# A minibinder on the loops of ribosomal protein L30e

The surface this binder covers is mostly loop, bordered by a few helical residues. It belongs to 50S ribosomal protein L30e from the TACK group, and offers a proline and two adjacent phenylalanines among polar and charged groups. All structures and binding effects described here are computed, and none is measured.

Target sequence: MPELDSEIWLARKTGRVEMGIKKVRRLLVTGNEKPKLVILATNIDEDTRAELEYLAKLSGVPVLLYEAGSLQLGRALHKPFFVSAVAILDQGESSILDIVREGGGKDSEQENSTRA

Starting binder sequence: NVSPSEVIAEAFEVLEEVAAEDGDELNARAARESKQWFLAMSPEERRESYPEIEEAESLDERLDAVADFFRNNGISSGRVDRTMRRLRRRLRR

Predicted starting complex, target first:
């Protein structure tokens, strides 16, 4: 299984990535540029998680739950603080979207619920 | 009369306390380690990492920026409110 953290960084380095709940929500609501993937840290506020998952479902955007938590997600993005929400707009040279497909095999409910 | 750095460090300390009281070990650890990281930063790194908090021109503006930062990074509204109330008390003289 590819290293998730390395692929997150590669997506930020070679693609286009937005961070923060406010930006992620705006991307899902406005529809100007639809994310390819939303990543949410497992320790994100439950109400915010439910909102973003719902908006992502309406937009046909898959959601990946990042199990290591927001501190480690921030580290994967090379940020010196915790990050709870990320939008992948362009994976660049990463295989991050393929990792979602493989992870979906572990939880077929997630794959079924995230496909539009 | 508190500096931006004192506000940021204290904000993470209070968030750790509140998260720990709620039994939220992941967010308590995230706050603790973010404080440690911040204290190790140069002044330039601090400004780059927390621009809205650093550039605020009053304590009230700075505290609003702290609250916005926490909300934008997944802290529940209730916890932010409790954290900010405690932080304000701690910073008043």
């Amino acid at each position: 299984m590819p290293e998730l953290d390395s692929e997150i960084w590669l997506a930020r380095k070679t693609g286009r990535v937005e961070m923060g709940i406010k930006k992620v929500r705006r991307l899902l609501v406005t529809g100007n540029e639809k994310p390819k993937l939303v990543i949410l840290a497992t320790n994100i506020d439950e109400d915010t998680r439910a909102e973003l998952e719902y908006l992502a479902k309406l937009s046909g955007v898959p959601v990946l739950l990042y199990e290591a938590g927001s501190l480690q997600l921030g580290r994967a993005l090379h940020k010196p603080f915790f990050v709870s929400a990320v939008a992948i707009l362009d994976q660049g040279e990463s295989s991050i979207l393929d990792i979602v497909r493989e992870g979906g095999g572990k939880d077929s409910e997630q794959e079924n619920s995230t496909r539009a | 009369n508190v500096s931006p750095s004192e506000v940021i460090a204290e904000a993470f300390e209070v968030l750790e306390e509140v998260a720990a009281e709620d039994g939220d070990e992941l967010n308590a650890r995230a706050a603790r380690e973010s404080k440690q990281w911040f204290l190790a930063m140069s002044p330039e790194e601090r400004r780059e990492s927390y621009p809205e908090i650093e550039e605020a021109e009053s304590l009230d503006e700075r505290l609003d920026a702290v609250a916005d930062f926490f909300r934008n990074n997944g802290i529940s509204s209730g916890r932010v409110d409790r954290t900010m109330r405690r932080l304000r008390r701690r910073l008043r003289r």

At the start, the 93-residue binder surrounds target F82 with F12, L15, A30, S34, F70, N73 and I75, while its Y50 and F69 meet target F81. Each design is made from, and compared with, the best so far, called the baseline. Substitutions are always in the binder.

## Helix 2 and its neighbours

Binder N27 hydrogen-bonds to the side chain and backbone of target N43, and binder G74 shares a backbone hydrogen bond with target D45. Before I order N27→V with G74→Y, does the pair hurt binding?

Prediction: Yes, modelled binding suffers badly. No reliable bound pose emerges. Valine cannot make asparagine's side-chain hydrogen bonds and tyrosine may distort the loop, so either could be responsible.

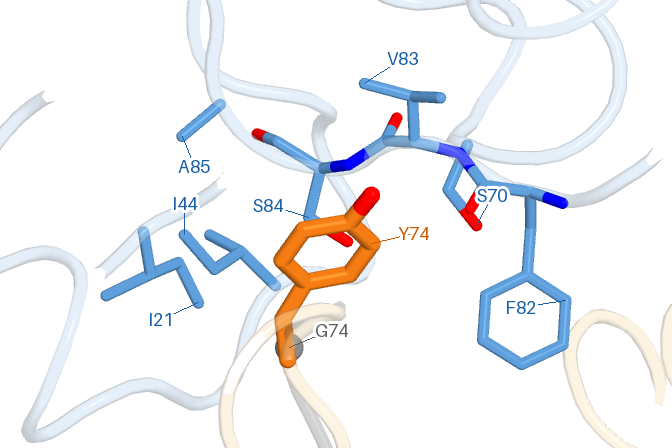
G74→Y overlaid on the earlier pose near target I21, I44 and F82, with the old residue gray, the new orange and the target blue. In every panel, a dashed line is a polar contact in that particular model; the text goes by what most predictions agree on, which may be fewer bonds.

Binder A30 rests against target F82, one helical turn from N27 and its bonds to target N43. Does N27→Q with A30→L weaken the interaction?

Prediction: Yes, the computed interaction is far weaker, and the binder's placement becomes uncertain. Both side chains grow, which may crowd a close fit.

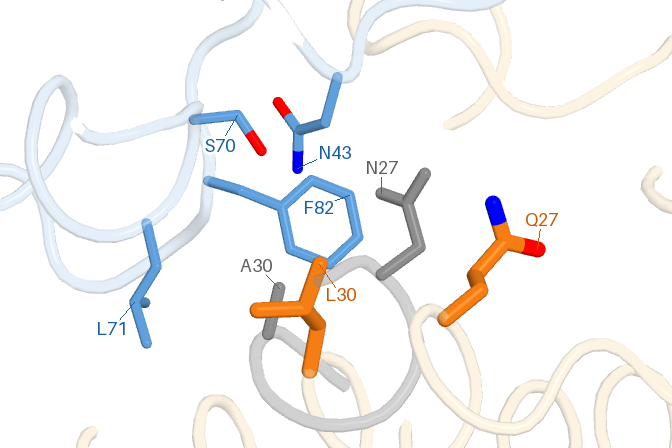
A30→L and N27→Q beside target N43, S70, L71 and F82.

Binder S49, in helix 3, only grazes target P80 and F81, whereas A30 contacts target F82. What is the impact of A30→R with S49→N?

Prediction: Expected binding strength falls sharply, with no dependable pose. A long, charged arginine probably fits poorly against the phenyl ring, though S49→N may contribute.

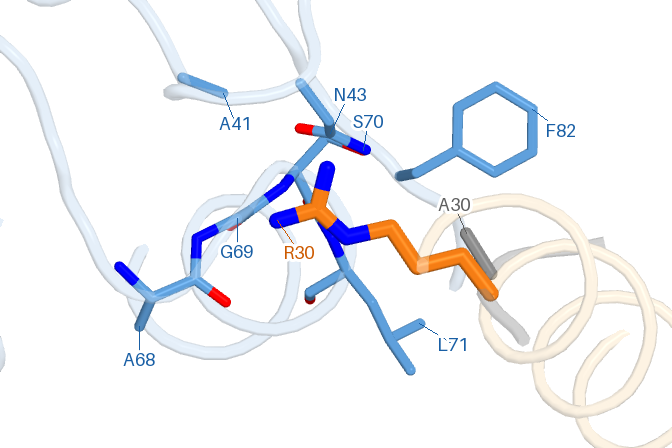
A30→R overlaid on the earlier pose, near target N43, L71 and F82.

Binder A31 brushes target F82, and Y50 lies against target F81. What do A31→S and Y50→M together do to the complex?

Prediction: They weaken the modelled complex greatly. Both positions keep their contacts, and binder S34 even gains a hydrogen bond to the backbone of target F82, so the contacts do not explain the loss.

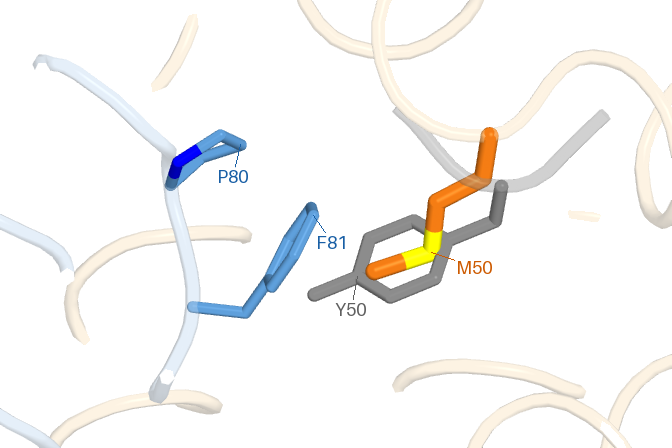
Y50→M beside target P80 and F81.

Before I order A30→M alone, replacing the methyl group that meets target F82, does it hurt binding?

Prediction: Yes, predicted binding suffers severely, and no clear pose remains. This isolates position 30. Methionine is nonpolar like alanine, so size is the likely problem, as it may be for leucine and arginine.

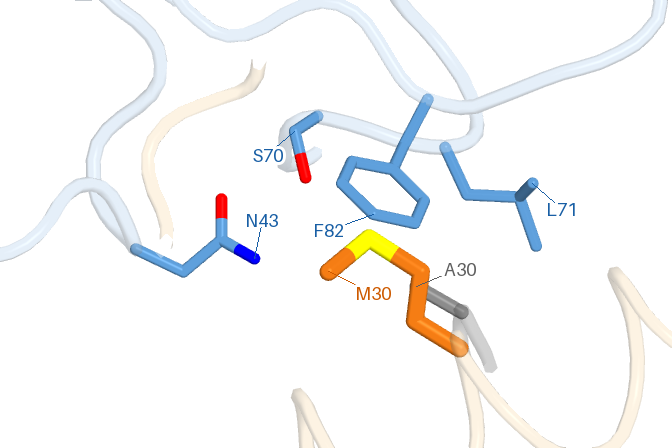
A30→M among target N43, S70, L71 and F82.

Does N27→E alone, replacing the amide that bonds to target N43, weaken the interaction?

Prediction: Yes, the computed interaction weakens greatly, leaving no trustworthy pose. Glutamate is longer and its carboxylate cannot donate a hydrogen bond. A need for both an amide and a short reach would also fit the valine and glutamine designs. The starting binder remains the baseline.

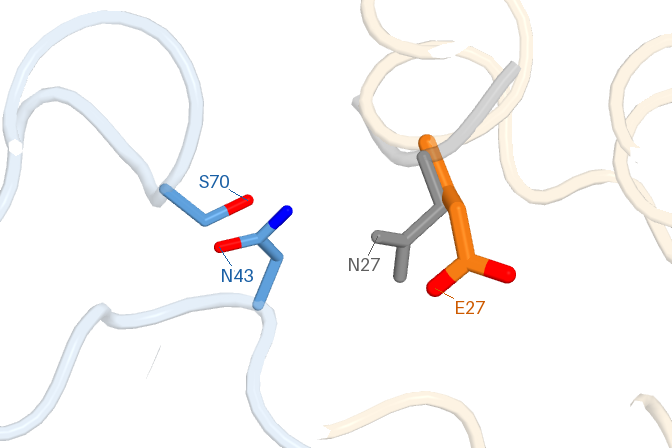
N27→E overlaid on the earlier pose, beside target N43 and S70.

## The flanks of the interface

Binder L26 touches target N43, while W37 lies against target R75 and P80. How does L26→M with W37→I affect binding strength?

Prediction: Modelled binding strength increases, and both substitutions enter the baseline. M26 reaches target T42 as well as N43, while I37 only skims P80. Target F82 gains contact with binder F69 and loses it with I75. Methionine's reach may help, but neither substitution can take the credit alone.

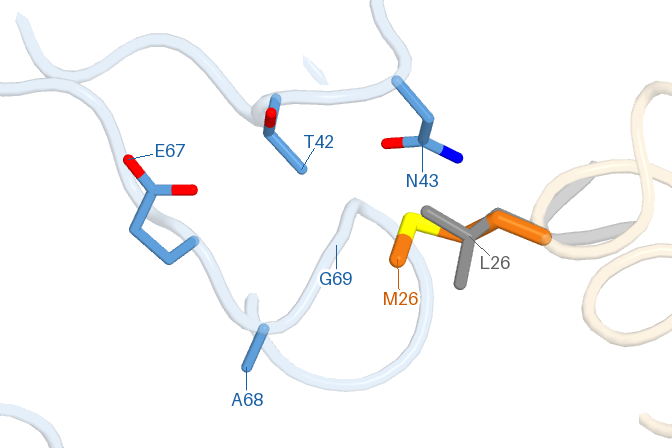
L26→M near target T42, N43 and E67.

Binder M26 now spans target T42 and N43. What does M26→T do to the strength of the complex?

Prediction: It weakens the computed complex greatly, so M26 stays. Threonine loses target T42 and hardly reaches N43, and some contacts shift elsewhere. It is probably too short, and its branching near the backbone suits helices less than leucine or methionine does.

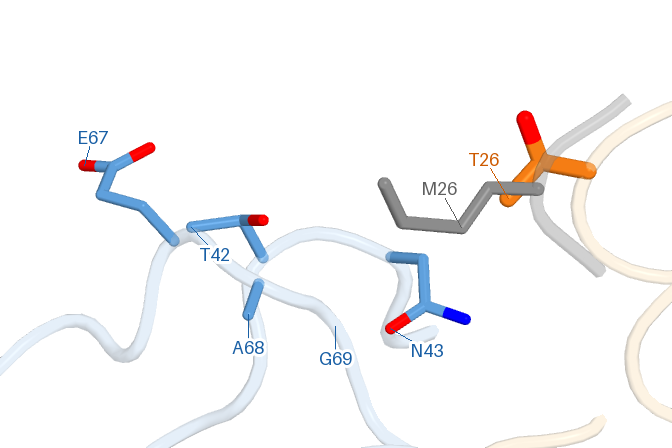
M26→T near target T42, N43 and E67.

Binder F12 contacts target F82, and N72 sits against target G20 while hydrogen-bonding to the backbone of I21 and K22. Before F12→Y with N72→S goes on the order sheet, does it hurt binding?

Prediction: Yes, expected binding suffers heavily, and the pose is unresolved. Serine may fall short of the target backbone, or tyrosine's hydroxyl may disturb the nonpolar packing.

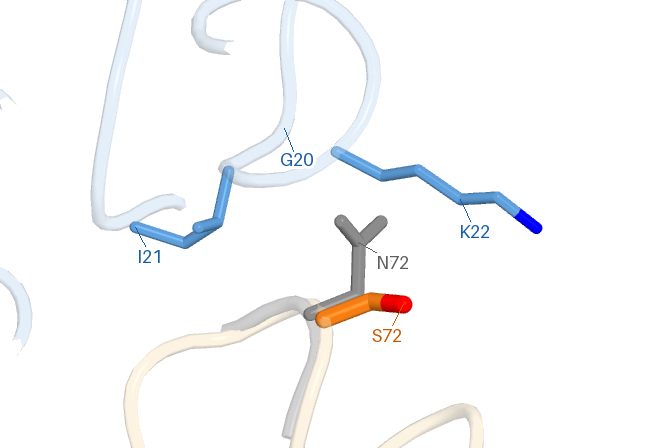
N72→S beside target G20, I21 and K22.

## Helix 3 and the loop around target P80

In the current baseline, binder S49 leans on target F81. Does S49→E weaken the interaction?

Prediction: No, the modelled interaction tightens, and E49 joins the baseline. It forms a salt bridge with target K79 and touches P80. Binder S34 picks up target F81, and binder I75 replaces F69 against target F82. Pairing opposite charges is the likely benefit.

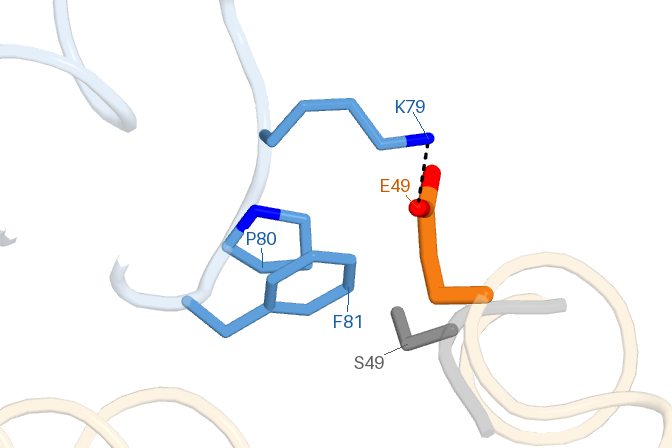
S49→E beside target K79, P80 and F81.

Binder E49 pairs with target K79 and contacts P80. What is the impact of E49→K?

Prediction: Computed binding strength drops steeply. Lysine keeps the P80 contact but loses the salt bridge, and probably repels target K79. Binder L15 loses target F82 and S34 loses target F81; a salt bridge from binder E33 to target R75 does not compensate.

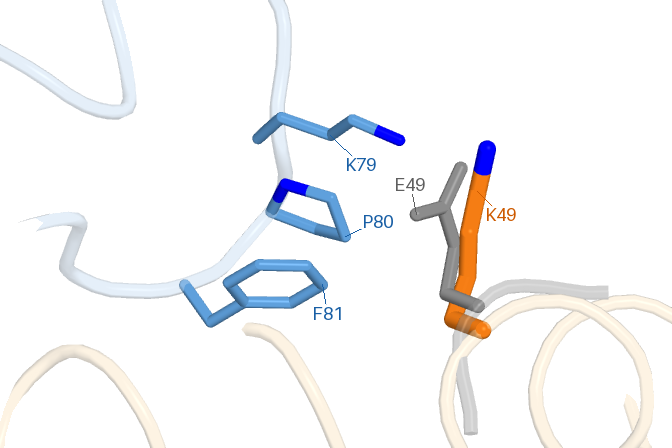
E49→K beside target K79, P80 and F81.

With binder E49 bridging to target K79 and binder N72 holding the backbone of target I21 and K22, what do E49→R and N72→Q do to the complex?

Prediction: They leave the modelled complex far weaker, without a settled pose, so the baseline stands. Arginine again brings positive charge toward K79, and glutamine's extra carbon may misplace the amide; their effects cannot be separated.

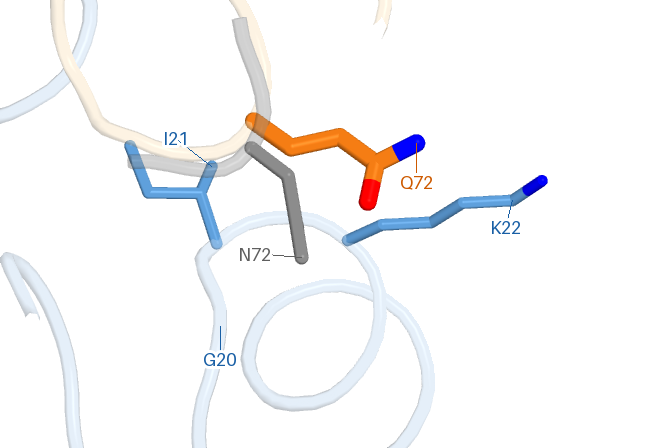
N72→Q beside target G20, I21 and K22.

## The binder's G74 loop and the surrounding helices

Binder G74 bonds to target D45 backbone to backbone, and S76 rests against that same aspartate. Before I order G74→Y with S76→H, does the pair hurt binding?

Prediction: Yes, predicted binding suffers greatly. Y74 meets target F82 instead of D45, and H76 finds no lasting partner. Binder F70 and I75 lose target F82, and S34 loses target F81. The tyrosine may displace them, although G74→Y is not tested alone.

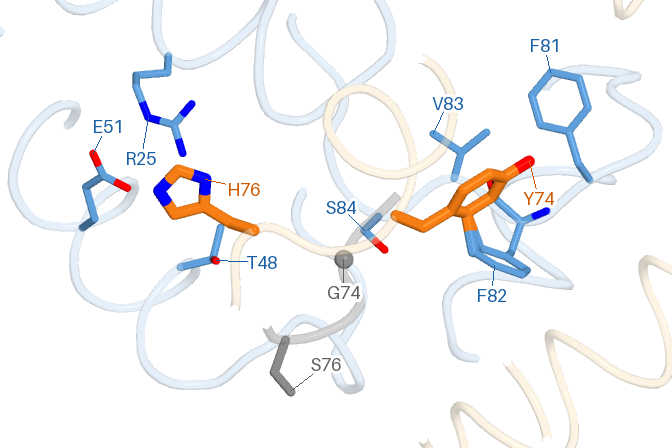
G74→Y and S76→H with target R25, T48, E51, F81 and F82.

Binder E33 currently touches target L71, while V80, in helix 6, has no stable target contact. Does E33→V with V80→T weaken the interaction?

Prediction: No, the computed interaction tightens, and both substitutions are carried forward. V33 still touches L71 and T80 stays out of the interface, so the contacts offer no clear explanation. Nonpolar valine may suit leucine better than glutamate does, but T80 could also matter.

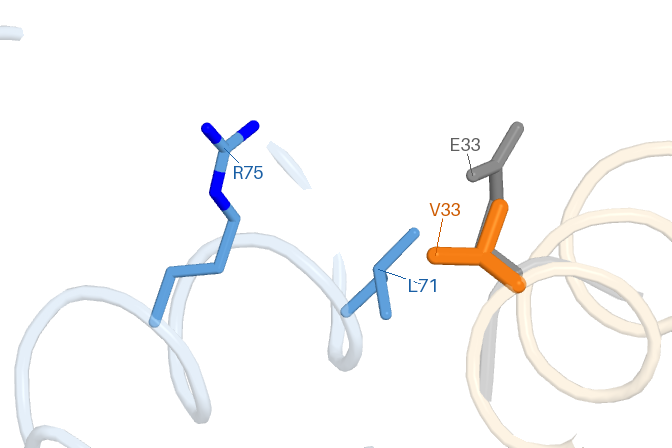
E33→V beside target L71 and R75.

Binder N27 hydrogen-bonds to target N43, and S34 nestles against target F81 and F82. How does N27→L with S34→Y affect binding strength?

Prediction: Expected binding strength decreases greatly, and the binder cannot be placed reliably. Leucine lacks the amide, and tyrosine may be too bulky beside the two rings.

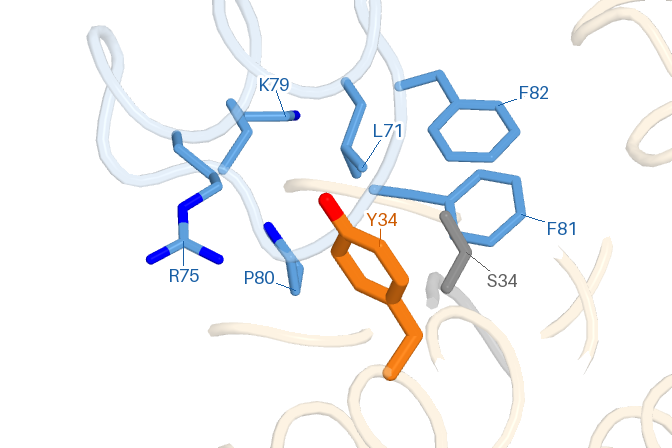
S34→Y among target L71, R75, P80, F81 and F82.

Binder P4 and A11, in helix 1, make no consistent contact with the target. What do P4→A and A11→G do to the strength of the complex?

Prediction: Nothing notable in the modelled complex, and the baseline is kept. Neither new residue engages the target, which probably explains the indifference.

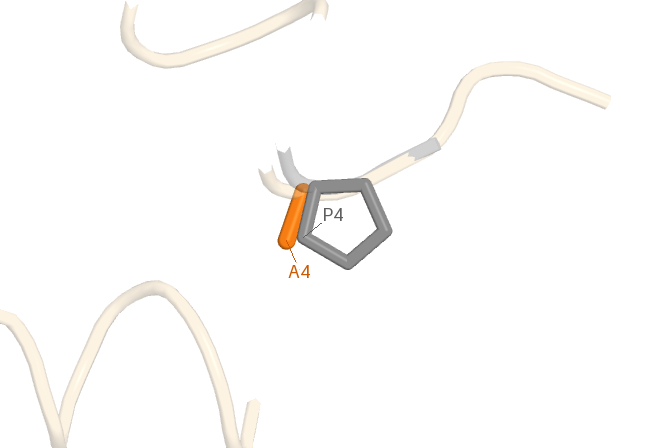
P4→A, with no target residue close enough to draw.

## The whole interface

The best design carries L26→M, E33→V, W37→I, S49→E and V80→T. It is predicted to bind far better than the start, with a confidently modelled interface.

Final binder sequence: NVSPSEVIAEAFEVLEEVAAEDGDEMNARAARVSKQIFLAMSPEERREEYPEIEEAESLDERLDAVADFFRNNGISSGRTDRTMRRLRRRLRR

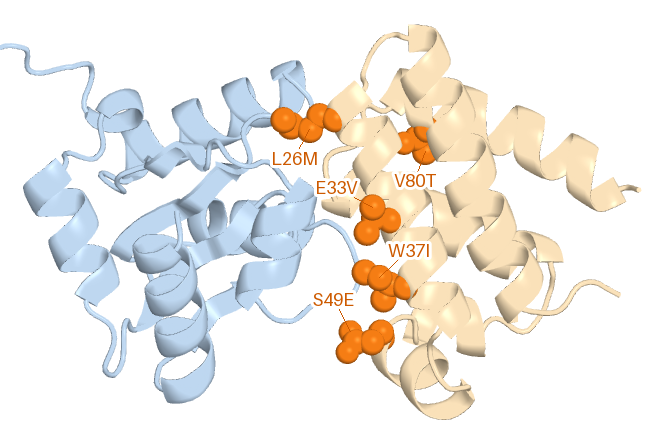
The final complex, with the target pale blue, the binder pale orange and side chains that differ from the start as orange spheres.

The predictions favor a close, largely nonpolar fit around the target's phenylalanines. Binder F12, L15, A30, S34, N73 and I75 enclose F82; S34, Y50 and F69 meet F81; and I37 and M41 cover neighbouring P80.

Single substitutions give the firmest guidance: a small residue at binder position 30, asparagine at 27 for target N43, methionine rather than threonine at 26 for target T42 and N43, and glutamate at 49 opposite target K79. Paired substitutions less certainly support binder V33 against target L71, N72 against the backbone of target I21 and K22, and G74 and S76 beside target D45.

The predictions disfavor bulk at position 30, replacing N27, a short side chain at 26 and positive charge at 49. They also suggest caution with large rings at 34 and 74, and with replacing F12 or Y50.